# An antibody Fv against Sulfolobus oxidized purine nucleoside triphosphate hydrolase

Target, oxidized purine nucleoside triphosphate hydrolase from Sulfolobus: MYTCITLVLNKDKILMIYKKRGLGRGLFSFPGGKVEHGENGKECAIRELKEETMLIAKEVECAGKILFKVDGEDAETMEVYIVRKFEGIPMETDEAIPIWVNIDEIPYDKMWEDDKHWVPLVIEGRKIECEFYFSNNWEKFDGGSCIFK

Starting Fv, with each chain numbered sequentially: VH: DVQLQESGPSLVKPSQTLSLTCSVTGDSISEGYWSWIRKFPGNRLEYMGYVKPRGSPKYNPSLKSRISITRDTSKNQYYLDLNSVTTEDTATYYCANLLGDYWGQGTLVTVSA VL: DIVLTQSPATLSVTPGNSVSLSCRASQSVQAMVHWYQQKSHESPRLLIKAVSSRNSGIPSRFSGSGSGTDFTLSINSVETEDFGMYFCQQFKSSTDTFGGGTKLEIK

Predicted starting complex, target first:
Amino acid sequence: MYTCITLVLNKDKILMIYKKRGLGRGLFSFPGGKVEHGENGKECAIRELKEETMLIAKEVECAGKILFKVDGEDAETMEVYIVRKFEGIPMETDEAIPIWVNIDEIPYDKMWEDDKHWVPLVIEGRKIECEFYFSNNWEKFDGGSCIFK
Amino acid sequence: DVQLQESGPSLVKPSQTLSLTCSVTGDSISEGYWSWIRKFPGNRLEYMGYVKPRGSPKYNPSLKSRISITRDTSKNQYYLDLNSVTTEDTATYYCANLLGDYWGQGTLVTVSA
Amino acid sequence: DIVLTQSPATLSVTPGNSVSLSCRASQSVQAMVHWYQQKSHESPRLLIKAVSSRNSGIPSRFSGSGSGTDFTLSINSVETEDFGMYFCQQFKSSTDTFGGGTKLEIK
Repeated sequence: MYTCITLVLNKDKILMIYKKRGLGRGLFSFPGGKVEHGENGKECAIRELKEETMLIAKEVECAGKILFKVDGEDAETMEVYIVRKFEGIPMETDEAIPIWVNIDEIPYDKMWEDDKHWVPLVIEGRKIECEFYFSNNWEKFDGGSCIFK
Repeated sequence: DVQLQESGPSLVKPSQTLSLTCSVTGDSISEGYWSWIRKFPGNRLEYMGYVKPRGSPKYNPSLKSRISITRDTSKNQYYLDLNSVTTEDTATYYCANLLGDYWGQGTLVTVSA
Repeated sequence: DIVLTQSPATLSVTPGNSVSLSCRASQSVQAMVHWYQQKSHESPRLLIKAVSSRNSGIPSRFSGSGSGTDFTLSINSVETEDFGMYFCQQFKSSTDTFGGGTKLEIK
């Protein structure tokens, strides 16, 4: 499965979403979702950002990719994007409440367990290639590693 | 039409384990985050912890090694186990989703000799 | 732990008047505060998400504002069904905490 995720940065703040629906409802995450048929990861990032926050990305940078393995098998490849230039003001949608969060106060305990291992690297401007391991059908996080430049 | 319902004993003796079940209908517990909260006499609310769709549960540090929250996705239920209870654990126990828009009715549990 | 202090502890009001309930955090919680109502013998009811987002089915007379450490729940033209307890909750830290509550009662 292929997915996209977008970190929108504005000075010392990062745009997060507080999810209202679906998997992870009640958590903090970033705009993102599944790559649709006929769409590449960058197109996915632009579409999902608009759908979830109403923002229109002006410049989109690839910041790397993350492979998720579940019970020893490849399960998901997530492409990571950065947006620093955009049009509009984040607005609540049916999917999420966008919240500007201070980069040094990101609520990692209310996020997916892998995020604390890669999000700081991307915020520093690093390009990443990460692998994270889960077992018991996604129920247990077993760690992982990142290579970065 | 998501509904949560607590079930379990209303009376537990000190030093025993308090065990509660939350039954969920109208939503799958495998796709969300599910919490236990308790309300003490005197209207003080305490967040106990939650179970995740991925990764380990999160617990209130004040409950540390006494608490366990688990789930059974085949029954669409999740559970609270609180070990070594004292009379200070007397409270109304609620199950709720993490967002906090769905709550069970609550069940009063009294810890008494 | 982040301590939430709600004031006043009790607020007496005549129906039709407007009120504001205060929640102050011991440190910044940014925009990570929820508001709940709890009436006697009922479960908590989520009113306001993330400072200002009214939950589905909540009347427009309820509104929220604030940021950082100071948060306010406003009720315009209080109705008889609004009497009960009101709690704020922060969800920034690894352990959520609740305020001590404000009792809204008929004057």

All structures and outcomes here are model predictions, not experimental measurements.

## Contacts across both chains

Here is what heavy R54I/L98W does to this binder: it sharply lowers predicted affinity. In the starting design, heavy Arg54 lies against target Trp112 and Trp138, and heavy Leu98 against target Gly26. The mutant has no reliable pose. Isoleucine may be a poor partner for the two rings, or tryptophan too bulky beside Gly26, but the effects cannot be separated.

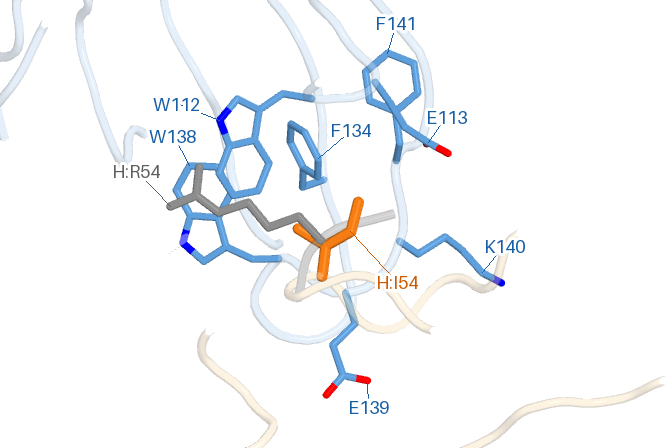
Heavy R54I, laid onto the earlier pose near target Trp112 and Trp138, with the old side chain gray, the new one orange and target residues blue. Only one of the repeated predictions is pictured each time, with dashes for its possible hydrogen bonds; a bond that most other predictions lack is treated as absent in the text.

With heavy D27E and light F91L, predicted association is disfavored relative to the best design so far. Heavy Glu27 keeps the salt bridge to target Arg25. Light Leu91 retains the packing on target Phe28 and the backbone hydrogen bond to Lys110, but loses Tyr18. That missing aromatic contact is a plausible cause, though neither mutation is tested alone.

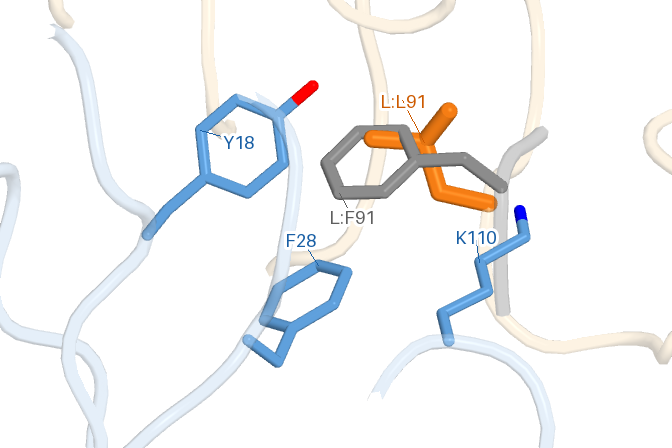
Light F91L with target Tyr18, Phe28 and Lys110.

Light Q30E/K92L likely disfavors complex formation. Light Gln30 packs on target Val101 and Asn102 and hydrogen-bonds to Glu105 and the Asn102 backbone. Glutamate instead pairs with target Lys13, while sitting near the like charge of Glu105. Light Leu92 only grazes Glu105, where lysine forms a salt bridge. Despite a new backbone hydrogen bond from light Ser93 to target Lys110, leaving Glu105 without its positive partner may be costly.

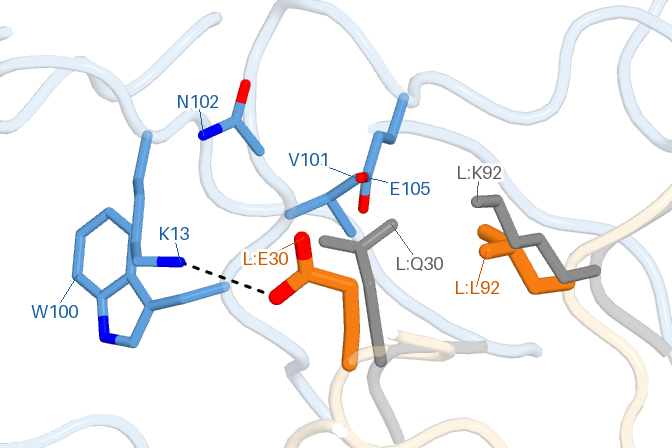
Light Q30E/K92L with target Lys13, Val101, Asn102 and Glu105.

## Interface edges and the light-chain contacts

Heavy Y102Q leaves predicted affinity about the same. Neither side chain at this CDR-H3 position makes steady contact with the target, so there is probably little to gain or lose.

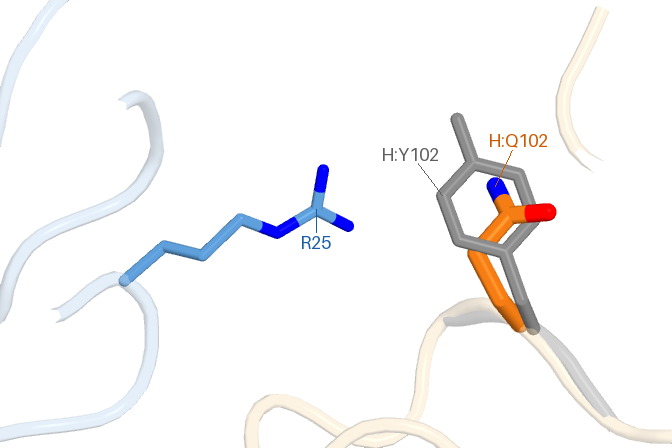
Heavy Y102Q with target Arg25.

For the binder carrying light K49R/D96G, modelled association is strongly disfavored relative to the best design so far. Framework Lys49 normally rests on target Ile97, and CDR-L3 Asp96 forms a salt bridge with target Lys110. No dependable pose emerges for the mutant. Glycine removes a partner for Lys110 and may loosen the loop, although the larger arginine could also be responsible.

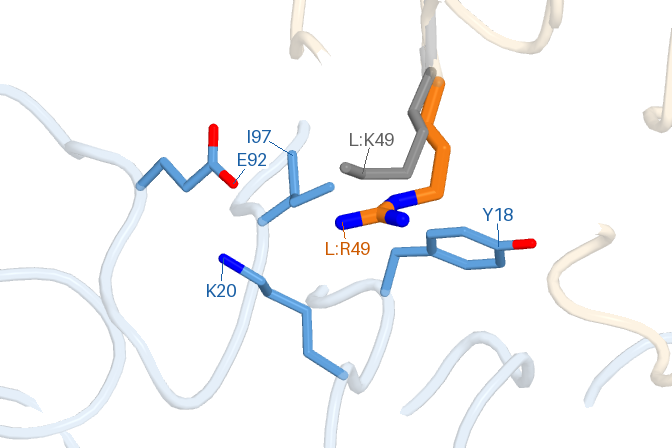
Light K49R with target Tyr18, Lys20, Glu92 and Ile97.

Heavy E31S/S56T likely leaves complex formation unaffected. Heavy Glu31 only brushes the target's Gly22–Gly24 loop, as does serine. Heavy Thr56 just reaches target Glu113, where serine has no steady contact. Such glancing contacts seem to matter little.

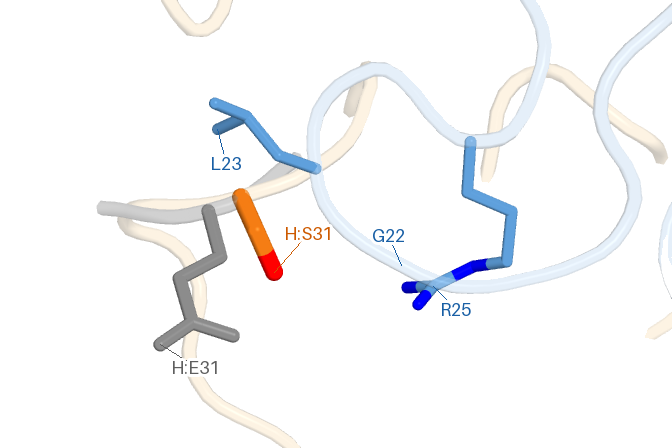
Heavy E31S with target Gly22, Leu23 and Arg25.

Light Q30L/A50P keeps predicted affinity roughly unchanged. Light Leu30 packs on target Glu105 without glutamine's hydrogen bonds, and light position 50 shifts from target Ile97 to Tyr18. Other light-chain packing is lost, while heavy Ser28 and Glu31 engage target Arg25 and heavy Arg54 pairs with Glu76. These gains and losses may cancel.

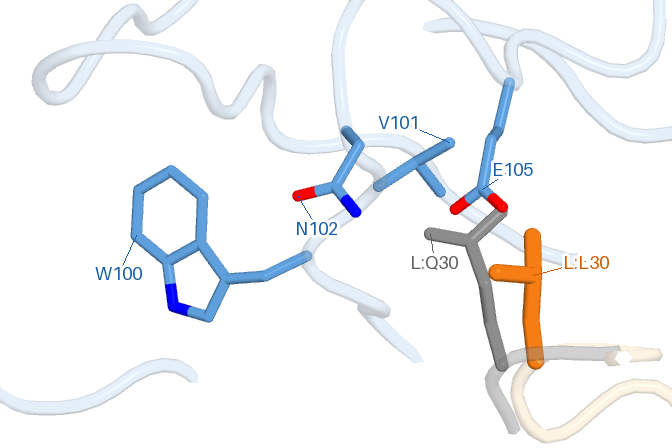
Light Q30L with target Val101, Asn102 and Glu105.

## The heavy-chain loops and their neighbors

With heavy P53A, predicted association is on par with the best design so far. Proline in CDR-H2 packs on target Leu23 and Trp112, whereas alanine makes only faint contacts. Some light-chain packing on target Asn102 and Glu105 also disappears. The contacts do not explain why this costs so little.

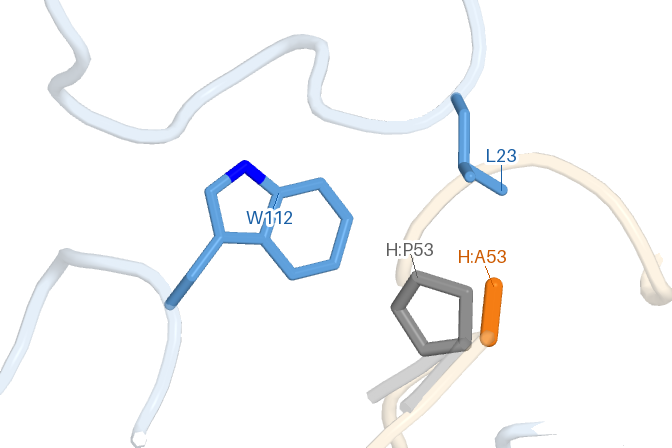
Heavy P53A with target Leu23 and Trp112.

Heavy L98T likely favors complex formation, and it is carried forward in the new best design so far. Threonine keeps the packing on target Gly26 and adds a hydrogen bond from its backbone to Tyr18. A smaller side chain may let CDR-H3 settle closer. Heavy Ser28 and Glu31 also engage target Arg25, and heavy Arg54 pairs with Glu76, but those contacts bring no net gain in light Q30L/A50P.

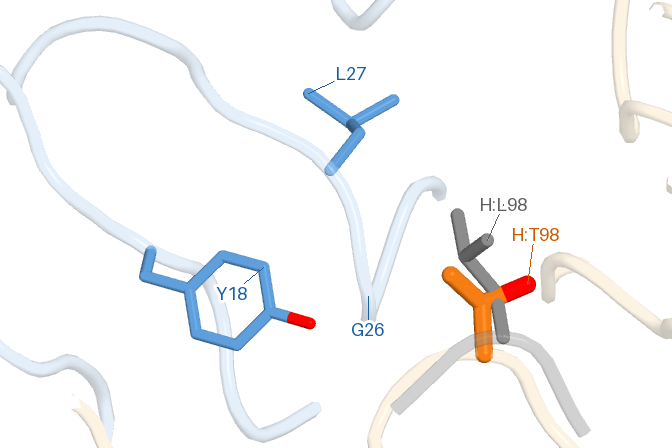
Heavy L98T with target Tyr18, Gly26 and Leu27.

Heavy K58Y with light D96H leaves predicted affinity about level. Heavy Tyr58 gives up the salt bridge to target Asp109, while light His96 replaces the salt bridge to Lys110 with a hydrogen bond and packing. Heavy Tyr50, Lys52 and Arg54 also lose polar contacts, perhaps offset by new packing on target Gly26, Ile99 and Asn102. A neutral polar partner apparently suffices for Lys110.

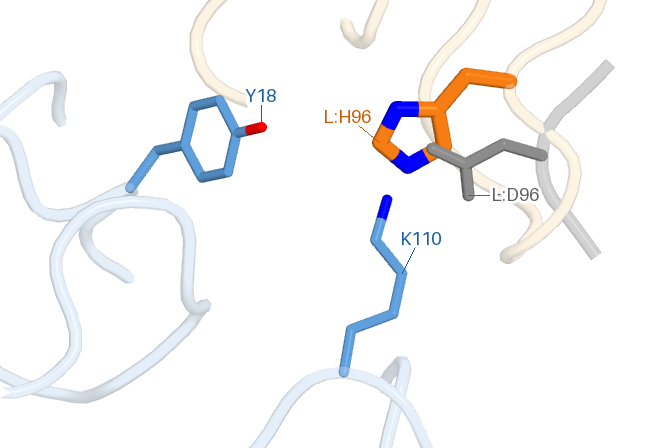
Light D96H with target Tyr18 and Lys110.

For the binder carrying heavy Y33A and light Q30Y, predicted association is strongly favored over the best design so far, and both mutations are kept. Heavy Tyr33 lies against target Gly24 and Leu27. Alanine instead packs on Gly26 and forms a backbone-to-backbone hydrogen bond with Arg25, suggesting that removing the ring lets the loops approach. Heavy Lys52 gains Leu27 and the Met111 backbone, while heavy Arg54 and Gly55 lose some contacts. Light Tyr30 spreads across target Val101, Asn102 and Glu105, hydrogen-bonding to the latter two. This mutant alone cannot divide the credit.

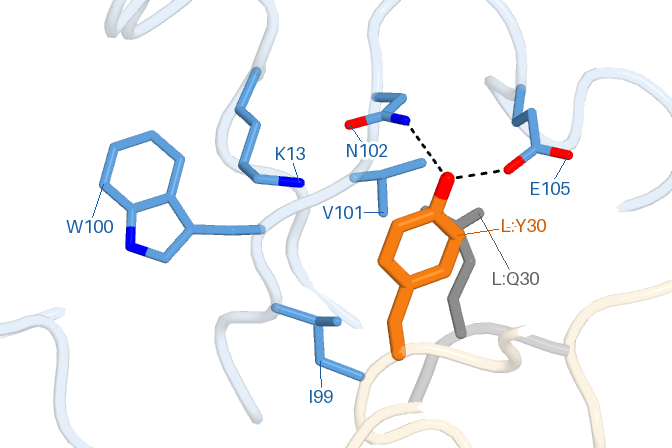
Light Q30Y with target Val101, Asn102 and Glu105.

## CDR-L3 and CDR-L1

Light D96E likely has little effect on complex formation. The longer acid preserves the salt bridge to target Lys110, which may explain why losing the contacts of light Ser93 and Ser94 with Lys110 and Asp109 is tolerated.

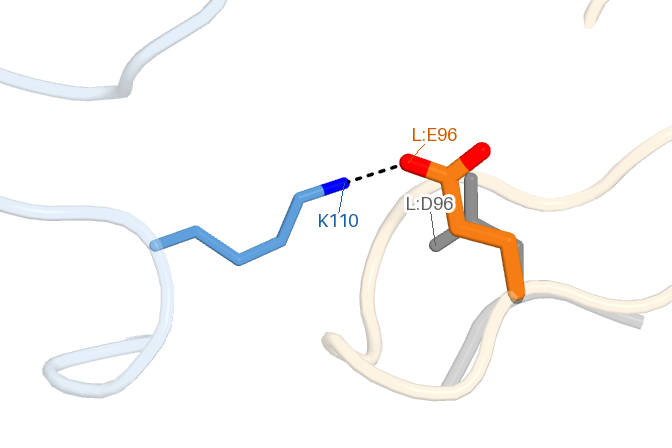
Light D96E with target Lys110.

Light F91Y keeps predicted affinity essentially unchanged. Both rings pack on target Tyr18, Phe28 and Ile99, and the backbone hydrogen bond to Lys110 persists. The hydroxyl finds no new partner. Together with the leucine mutant, this suggests that the ring is what counts.

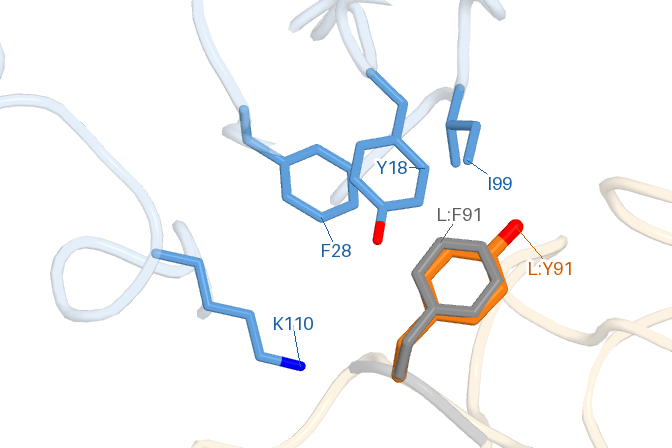
Light F91Y with target Tyr18, Phe28, Ile99 and Lys110.

With light S93G, modelled association matches the best design so far. This position bonds to target Lys110 through its backbone, which glycine also supplies, so the side chain appears dispensable.

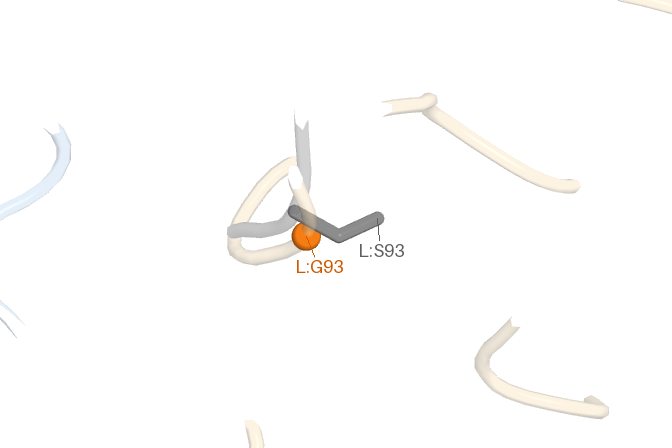
Light S93G, with no target residue close enough to be drawn.

Light Y30D likely leaves complex formation about as favorable. Aspartate trades tyrosine's packing and hydrogen bonds for a salt bridge to target Lys13, close to the like charge of Glu105, and light Met32 picks up Val101. Tyrosine is therefore not essential, which points indirectly to heavy Y33A as the main source of their joint gain. It also casts suspicion on K92L in light Q30E/K92L, since an acid at position 30 is tolerated here.

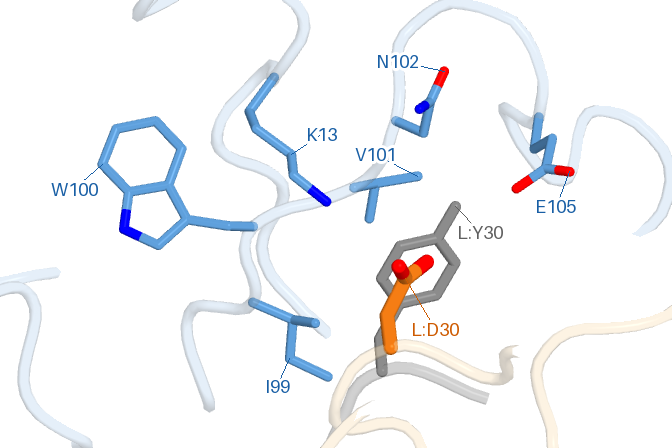
Light Y30D with target Lys13, Val101, Asn102 and Glu105.

## What the target wants

The best design overall carries heavy Y33A/L98T and light Q30Y. It has a confidently modelled interface and is predicted to bind far better than the start.

Its sequence: VH: DVQLQESGPSLVKPSQTLSLTCSVTGDSISEGAWSWIRKFPGNRLEYMGYVKPRGSPKYNPSLKSRISITRDTSKNQYYLDLNSVTTEDTATYYCANTLGDYWGQGTLVTVSA VL: DIVLTQSPATLSVTPGNSVSLSCRASQSVYAMVHWYQQKSHESPRLLIKAVSSRNSGIPSRFSGSGSGTDFTLSINSVETEDFGMYFCQQFKSSTDTFGGGTKLEIK

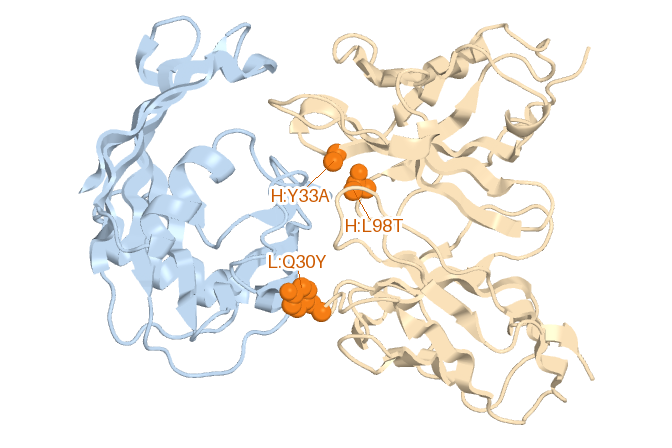
The whole final complex, with the target pale blue, the binder pale orange and side chains that differ from the start as orange spheres.

The predictions favor small side chains facing target Arg25 and Gly26: threonine at heavy 98 and, less directly supported, alanine at heavy 33. Both come with new hydrogen bonds from the binder's backbone. They also favor an aromatic ring at light 91 against target Tyr18, Phe28 and Ile99, and an acid or histidine at light 96 for Lys110.

The modelled complex retains an acid at heavy 27 for target Arg25, heavy Arg54 against Trp112 and Trp138, and positive charges at light 92, heavy 52 and heavy 71 for Glu105, Glu113 and Glu139. None of these is tested in isolation. Light 30 and 93 and heavy 53, 56 and 102 appear tolerant.

The predictions argue most strongly against heavy R54I/L98W and light K49R/D96G. They also discourage leucine at light 91 or 92, though each of these warnings rests on a double mutant.